User: The target is an exonuclease domain-containing protein from Vibrio.

Target sequence: MKFWYIDVEISGTRAFDEVIEVAIIEVTSDNSNCNWIFDSLIAGVDSITPSQESLTGISMNDLSQQGLPSIDLVVQHLLSIPKDTILVSYSLQFDLDFICHTAELYGNEKLTGKGFQGICLLNEVKALTGKHVSLDDALGIVRMNHRASVDAKLHFELHKRIRRRKRTNSSLFIANRTPSILI

Starting nanobody, numbered sequentially: QVQLVESGGGVVQPGRSLRLSCAASGSTISNYLMGWYRQAPGKQRELVASISKNSDYINYADSVKGRFTISRDNSKNTMYLQMNSLKPEDTAVYYCYALRQPDFDVPPSGRRNYWGQGTQVTVSS

Modelled complex:
Amino acid sequence: MKFWYIDVEISGTRAFDEVIEVAIIEVTSDNSNCNWIFDSLIAGVDSITPSQESLTGISMNDLSQQGLPSIDLVVQHLLSIPKDTILVSYSLQFDLDFICHTAELYGNEKLTGKGFQGICLLNEVKALTGKHVSLDDALGIVRMNHRASVDAKLHFELHKRIRRRKRTNSSLFIANRTPSILI
Amino acid sequence: QVQLVESGGGVVQPGRSLRLSCAASGSTISNYLMGWYRQAPGKQRELVASISKNSDYINYADSVKGRFTISRDNSKNTMYLQMNSLKPEDTAVYYCYALRQPDFDVPPSGRRNYWGQGTQVTVSS
């Protein structure tokens, strides 16, 4: 059994905003083998909101210089997720919704309606503590900039703490993206 | 810094095969996801295929699945695209692409991605 720890950064929350960075880490369930699956900027969006640029440190110049032409490579990796692999993020449905939305802006609907075995760490933390907290608060850390590669590693660290505390497998759910329900 | 050079493009009849090569220099491809993109006239650059650094994740666009095969030989610092059953719709400039996949504990630094200059593939009757 393997885990894919995923995170995204976005240009904003406007209707035309997009995913601008994706990171995915593969880890075996015994934590012994860790590999990058994906770590890249995604070009295409016309602007990044000032709040998101401040949060991430990602500029339009970074996207133009180093961004992939589209999110299609990310979509293909997710479509090819191995059957024994569980997708993990702090707010997993948000990440999947934004990836799917970004792909759909350019006519790629291949993720629409696809189900994933997934773990939402926010829900796991709420179940254990009774509180809704940020990723940083759940880990007890302070930091200024948020990048997808750093956050994906933090998802892995938090999941390790949760698994030790529960002494059992994390809760599973099927994460889906439907085009109209999230409006 | 990685430099990528494509070869093996040309003009062929429909139904024939071509094999593209992407030779890398300046760094080993062992730390890179490698891939092929293509751009037809008047169209945007589109993903064709990708292969992870360990060849354990291989992806194809639907339009080429079953006809094209991506492979890599890290000892020769080269990636390949075997293109069988070529169609007029496959006519494009094919670009080699490399995306950094460092070891897990290595902090990311420098440029994440690199592109080749492209090689023309023309499928015409």

Model: The structures described here, and every gain, loss or unchanged result, are computed estimates rather than measurements.

User: Binder D56, in CDR2, sits near the like charge of target E26. Does D56->K improve or worsen predicted binding?

Model: Neither; it looks neutral. K56 forms a salt bridge with E26 but also lies near target K2, so attraction and repulsion may cancel. The starting design remains the template, the best so far on which each mutant is built.

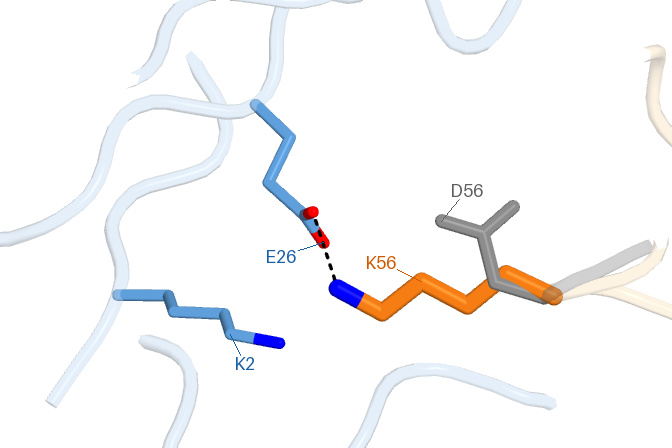
D56->K beside target K2 and E26, with the old side chain gray, the new one orange and target residues blue. Throughout, dashed lines are the polar contacts of just the one model drawn; some don't hold up in repeat predictions, and the text doesn't count them.

User: Binder N59, in CDR2, rests against target Q76 and hydrogen-bonds to S80. Binder R112, in CDR3, has a salt bridge to target D39 and a backbone hydrogen bond to Q66. Is the target predicted to be bound less tightly after N59->I with R112->H?

Model: No, more tightly, and this mutant becomes the template. I59 lies against target L73, Q76 and H77, while H112 only grazes D39 and Q66. A nonpolar side chain plausibly suits that helix face, though this mutant alone cannot divide the credit.

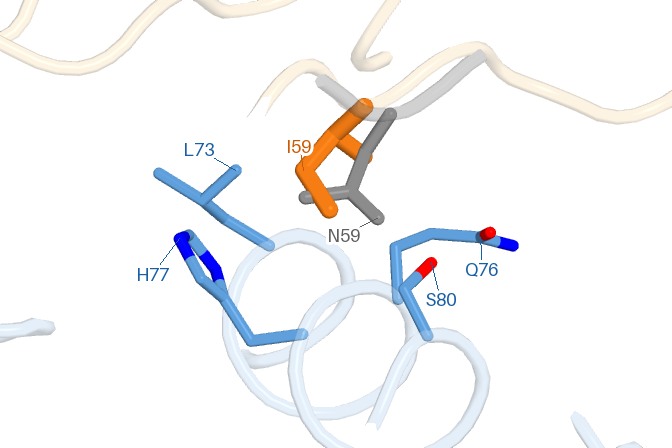
N59->I with target L73, Q76, H77 and S80.

User: In the binder's CDR3, P102 rests on target W36 and D103 just brushes it. Are P102->G and D103->E together likely to reinforce the interaction?

Model: No, they likely undermine it badly. G102 makes a backbone hydrogen bond with W36, and E103 skims target C34, N35 and W36. Farther off, binder Y57 loses its contacts with target W4 and I37 and its hydrogen bond to E26, and meets H77. Glycine may loosen the loop and shift the binder, but either mutation could be responsible.

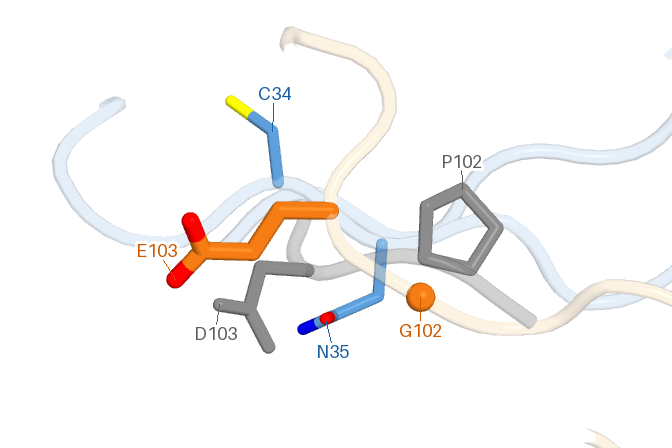
P102->G and D103->E near target C34 and N35, with the old binder laid onto the new pose.

User: In the current template, binder D56 has no stable target contact. Does D56->K improve or worsen predicted binding here?

Model: It improves it, and K56 joins I59 and H112 in the template. Its only steady neighbor on the target is the like-charged K2, which does not explain the gain. Since the same mutation looked neutral earlier, its value seems to depend on the rest of the binder.

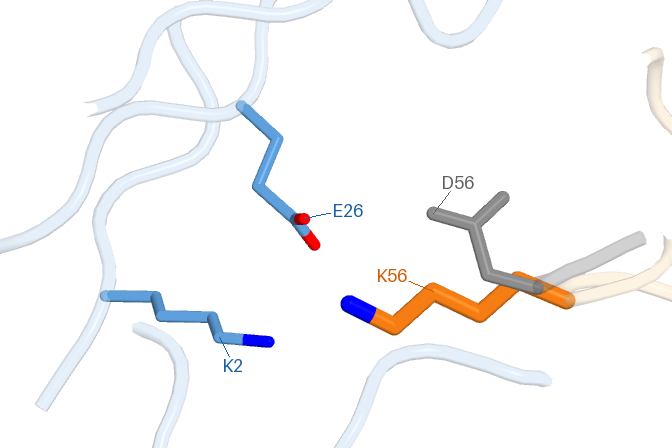
D56->K with target K2 and E26.

User: Binder Y57, in CDR2, lies against target W4, E26, I37 and P82 and hydrogen-bonds to E26, while binder P102 rests on target W36. Should we expect looser binding after Y57->D with P102->S?

Model: Yes, much looser, and the binder has no reliable predicted placement. Aspartate would remove a broad aromatic surface and put a negative charge near E26. That is a plausible cause, but the loss of proline may contribute too.

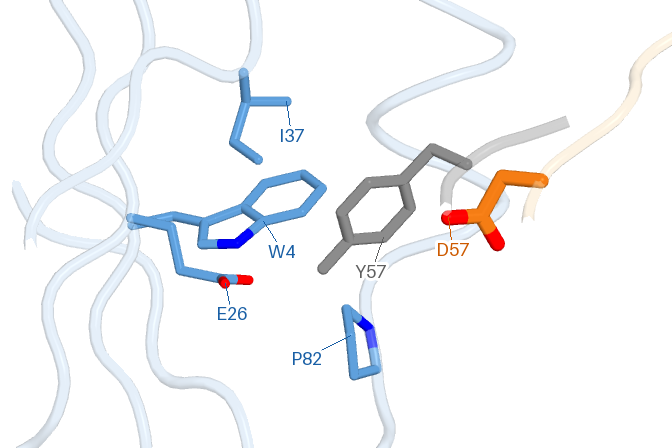
Y57->D with target W4, E26, I37 and P82.

User: Binder N113, in CDR3, touches target Q66 and hydrogen-bonds to its backbone. Is N113->K likely to reinforce the interaction?

Model: No, it likely weakens it greatly. K113 still touches Q66, bonds to it through the binder's backbone, and reaches the backbone of target G67. These contacts do not account for the drop; perhaps a long, charged side chain fits this loop less well than a short amide.

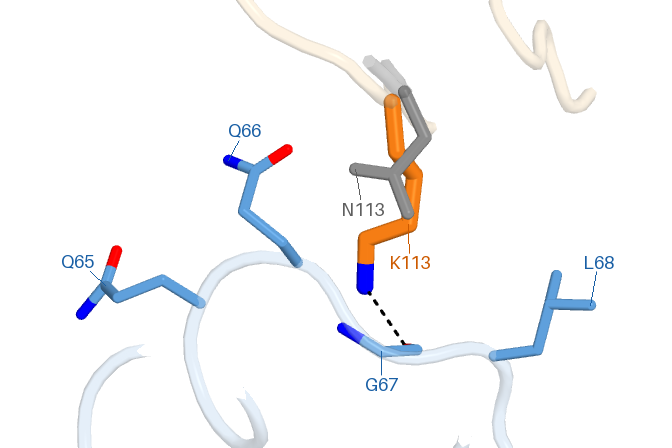
N113->K with target Q65, Q66, G67 and L68.

User: Binder S50, in CDR2, makes only glancing contact with target L73. Is S50->T better or worse for predicted binding?

Model: Far worse. T50 does pack against L73, and binder L47 gains contact with target Q76, so the contacts alone would suggest otherwise. There may be too little room against this helix for even an extra methyl group.

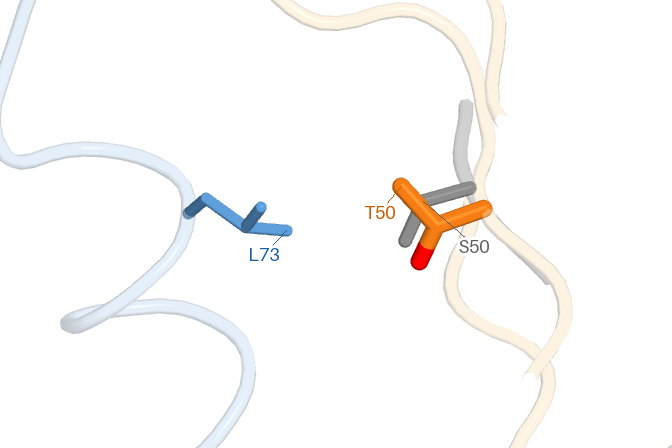
S50->T beside target L73.

User: Binder D103 brushes target W36, and binder R111, also in CDR3, leans on target Q66. Is the target expected to be held less tightly after D103->L with R111->I?

Model: Yes, far less tightly. L103 only skims W36, and I111 scarcely reaches Q66. Two charged residues become greasy ones without finding a surface to bury against, which may be the cost, though their effects cannot be separated here.

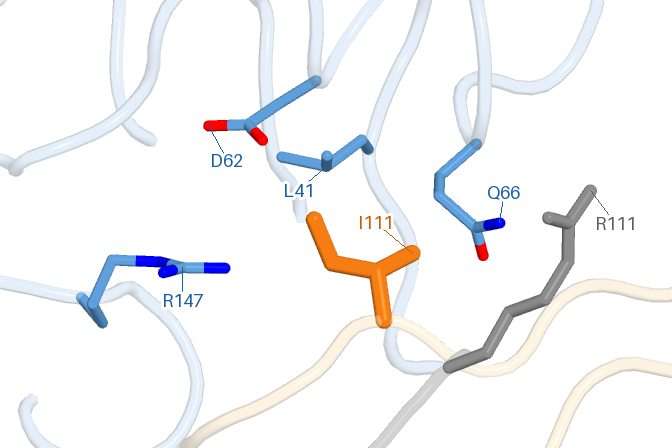
R111->I with target L41, D62, Q66 and R147, the old binder laid onto the new pose.

User: Back at binder S50, which grazes target L73, is S50->K likely to strengthen the interaction?

Model: No, it likely undermines it severely, leaving no dependable pose. Together with the threonine result, this suggests a tight space that favors a very small residue. Lysine would also bring a charge to a largely nonpolar patch.

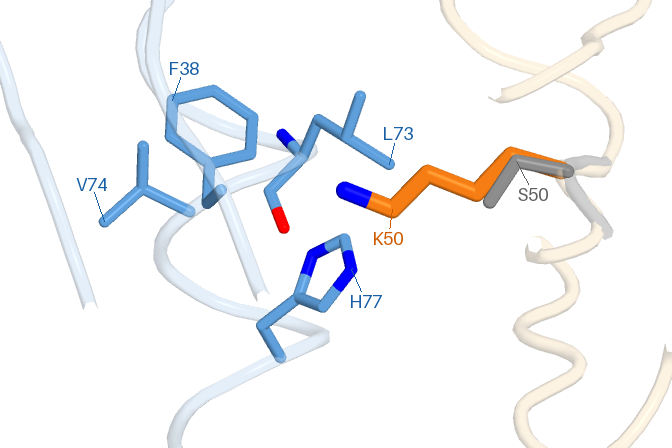
S50->K with target F38, L73, V74 and H77, the mutant laid onto the template's pose.

User: Binder I59 sits against target L73, Q76 and H77. Does reverting it with I59->N improve or worsen predicted binding?

Model: It worsens it. N59 keeps Q76 and regains the hydrogen bond to target S80, but loses L73 and H77. This isolates position 59 and suggests that covering the helix face is worth more than that polar bond, so I59 stays.

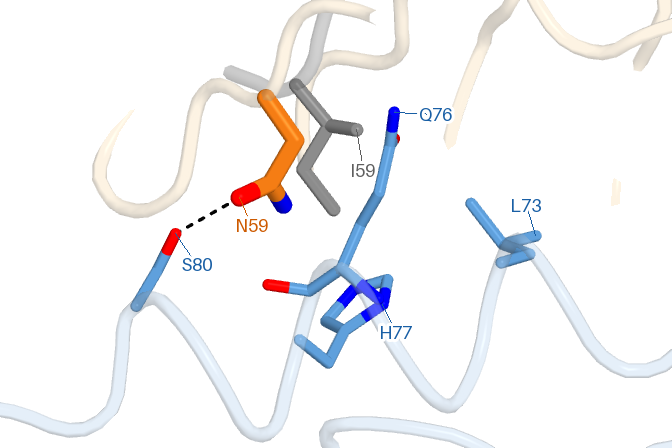
I59->N with target L73, Q76, H77 and S80.

User: Binder R111 leans on target Q66. Is binding predicted to be less tight after R111->L alone?

Model: No, about equally tight, and the template is unchanged. L111 hardly meets Q66, and binder H112 loses its backbone hydrogen bond to that residue, at little apparent cost. This casts suspicion on D103->L in the earlier pair, although leucine is not an exact stand-in for isoleucine.

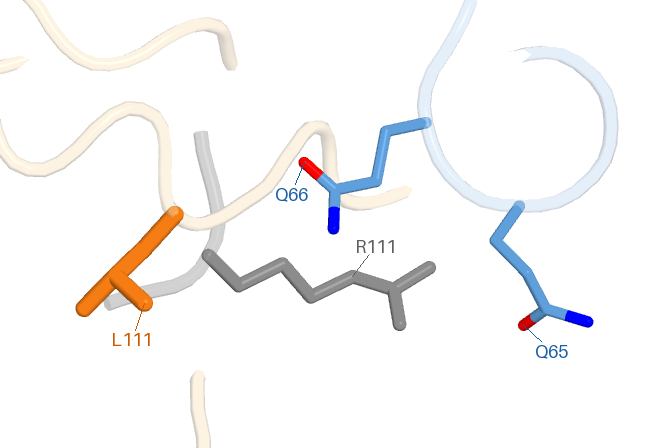
R111->L with target Q65 and Q66.

User: Binder N113 still touches target Q66 and bonds to its backbone. Is N113->R likely to reinforce the interaction?

Model: No, it likely undermines it, though less than lysine does. R113 stays against Q66 and hydrogen-bonds to the backbones of target Q65, Q66 and G67. The added bonds bring no benefit, which fits the idea that long, positive side chains suit this site poorly.

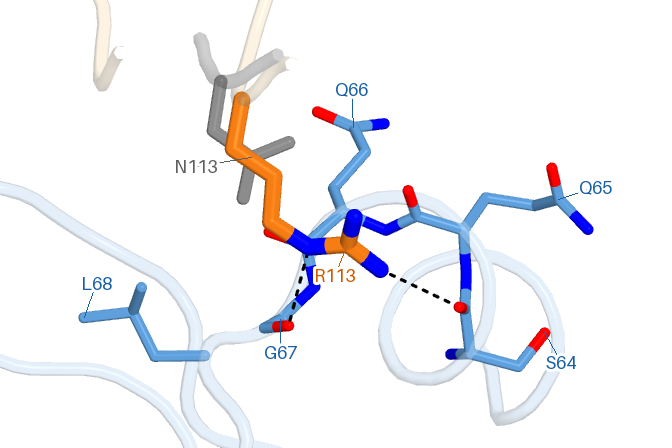
N113->R with target S64, Q65, Q66, G67 and L68.

User: Binder L33, in CDR1, lightly touches target L73 and H77. Does L33->V help or hurt predicted binding?

Model: It hurts it greatly. V33 has no lasting target contact, and binder P102 no longer rests on target W36. Leucine may matter mainly as a support that holds CDR3 in place, a job the shorter valine might not manage.

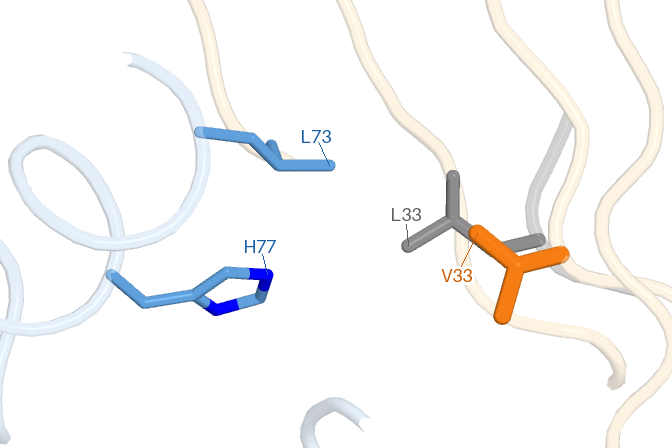
L33->V with target L73 and H77.

User: Binder Y97, at the base of CDR3, packs against target L68 and L73. Is the target predicted to be bound less tightly after Y97->V?

Model: No, more tightly, and V97 enters the template. Valine itself makes no steady target contact, but its neighbors rearrange. Binder L99 moves from target F38 and S40 to L68, binder H112 settles against target Q66, and binder N113 trades packing on Q66 for a backbone hydrogen bond to it. Removing the bulky ring may let CDR3 seat more comfortably.

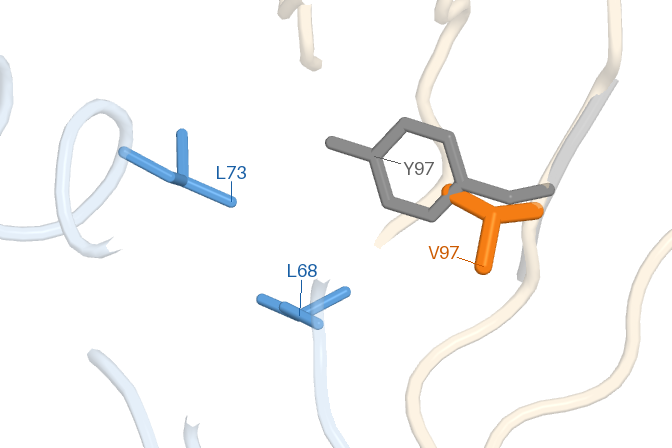
Y97->V with target L68 and L73.

User: Binder P102 now only brushes target W36. Is P102->Y likely to reinforce the interaction?

Model: No, it likely weakens it. Y102 bonds to W36 through its backbone, but its ring finds no packing partner, and binder H112 slips off target Q66. Every mutant lacking this proline fares worse, so it may serve to shape the loop, though only this one tests it alone.

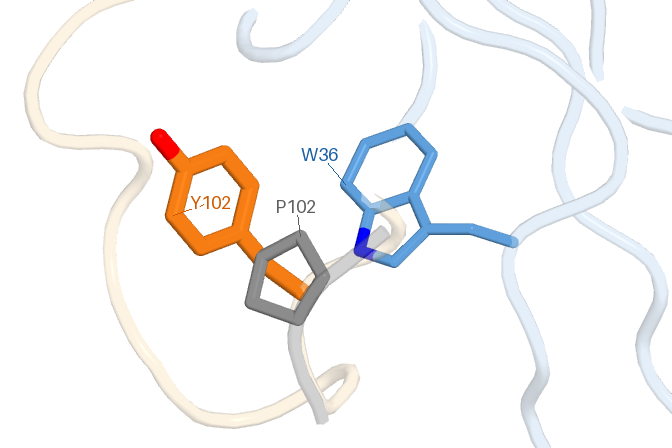
P102->Y beside target W36.

User: Binder I59 covers target L73, Q76 and H77. Does I59->L improve or worsen predicted binding?

Model: Neither; it looks neutral, so I59 is kept. L59 holds Q76 and H77 but loses L73, while binder L47 picks up target D72 and Q76. The site appears to accept either branched nonpolar side chain.

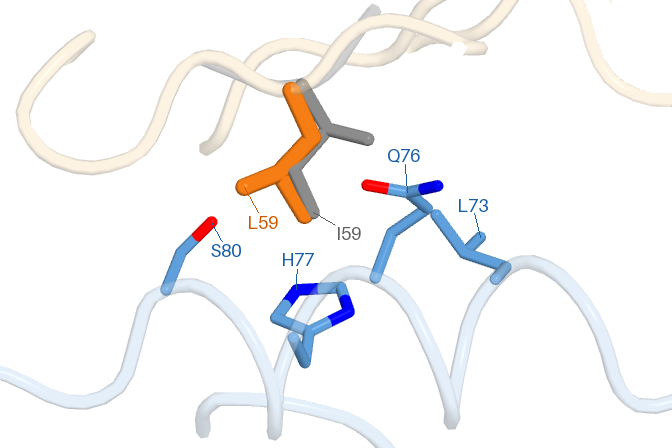
I59->L with target L73, Q76, H77 and S80.

User: In this template, binder R111 lies against target D39 and forms a salt bridge with it. Should we expect looser binding after R111->Y?

Model: No, it is predicted to be about as tight, and R111 stays. Y111 gives up D39 and merely grazes target Q66. The salt bridge seems to add little, perhaps because it is exposed to water.

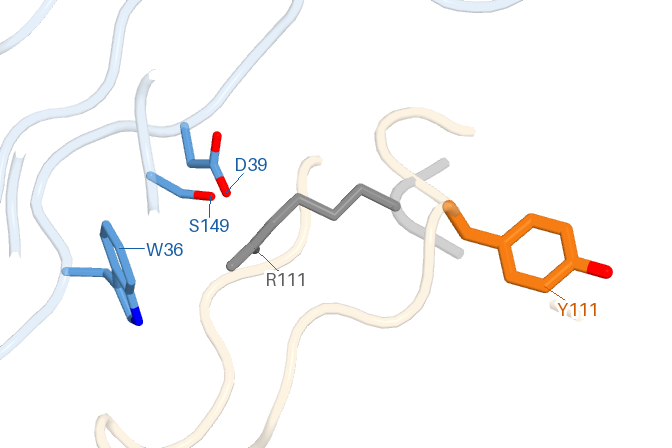
R111->Y with target W36, D39 and S149.

User: Which design is best overall?

Model: The one carrying D56->K, N59->I, Y97->V and R112->H. It is predicted to bind far better than the starting nanobody, with a confidently modelled interface.

Final sequence: QVQLVESGGGVVQPGRSLRLSCAASGSTISNYLMGWYRQAPGKQRELVASISKNSKYIIYADSVKGRFTISRDNSKNTMYLQMNSLKPEDTAVYYCVALRQPDFDVPPSGRHNYWGQGTQVTVSS

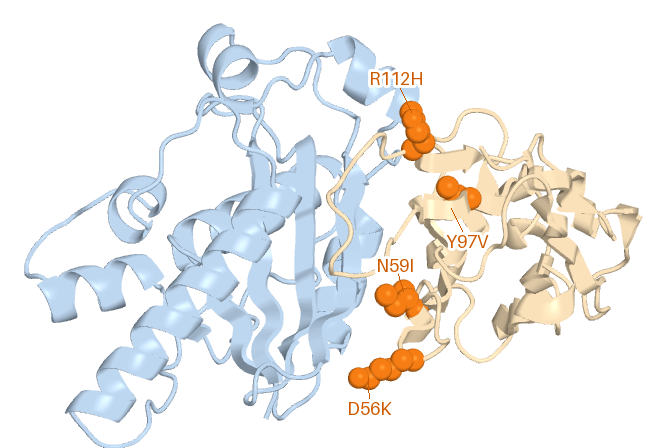
The whole final complex, with the target pale blue, the binder pale orange and side chains that differ from the start as orange spheres.

User: What does this target want from a binder?

Model: The predictions favor nonpolar cover for the target helix bearing L73, Q76 and H77, with isoleucine or leucine at binder position 59 and L47 alongside. They also favor a small serine at 50, leucine at 33, and valine over tyrosine at 97, with binder L99 on target L68.

Two binder aromatics make broad contacts: Y57 with target W4, E26, I37 and P82, and F104 with target I25, C34, K153 and F156. Neither is mutated alone, so their importance is inferred mainly from the structure. The same caution applies to binder Y37, R45 and W115 around target P69, and to the salt bridge from binder D62 to target K110.

Among the polar positions, binder K56 pairs with target E26 in the final model, though its benefit depends on context. The short amide of binder N113 suits target S40 and Q66, with binder H112 beside it, while position 111 tolerates arginine, leucine or tyrosine.

The predictions argue against enlarging binder residue 50, shortening 33, putting long positive side chains at 113, or replacing P102, and more tentatively against changing D103. On this surface, extra hydrogen bonds often fail to improve predicted binding, and the fit of the loops seems to matter more.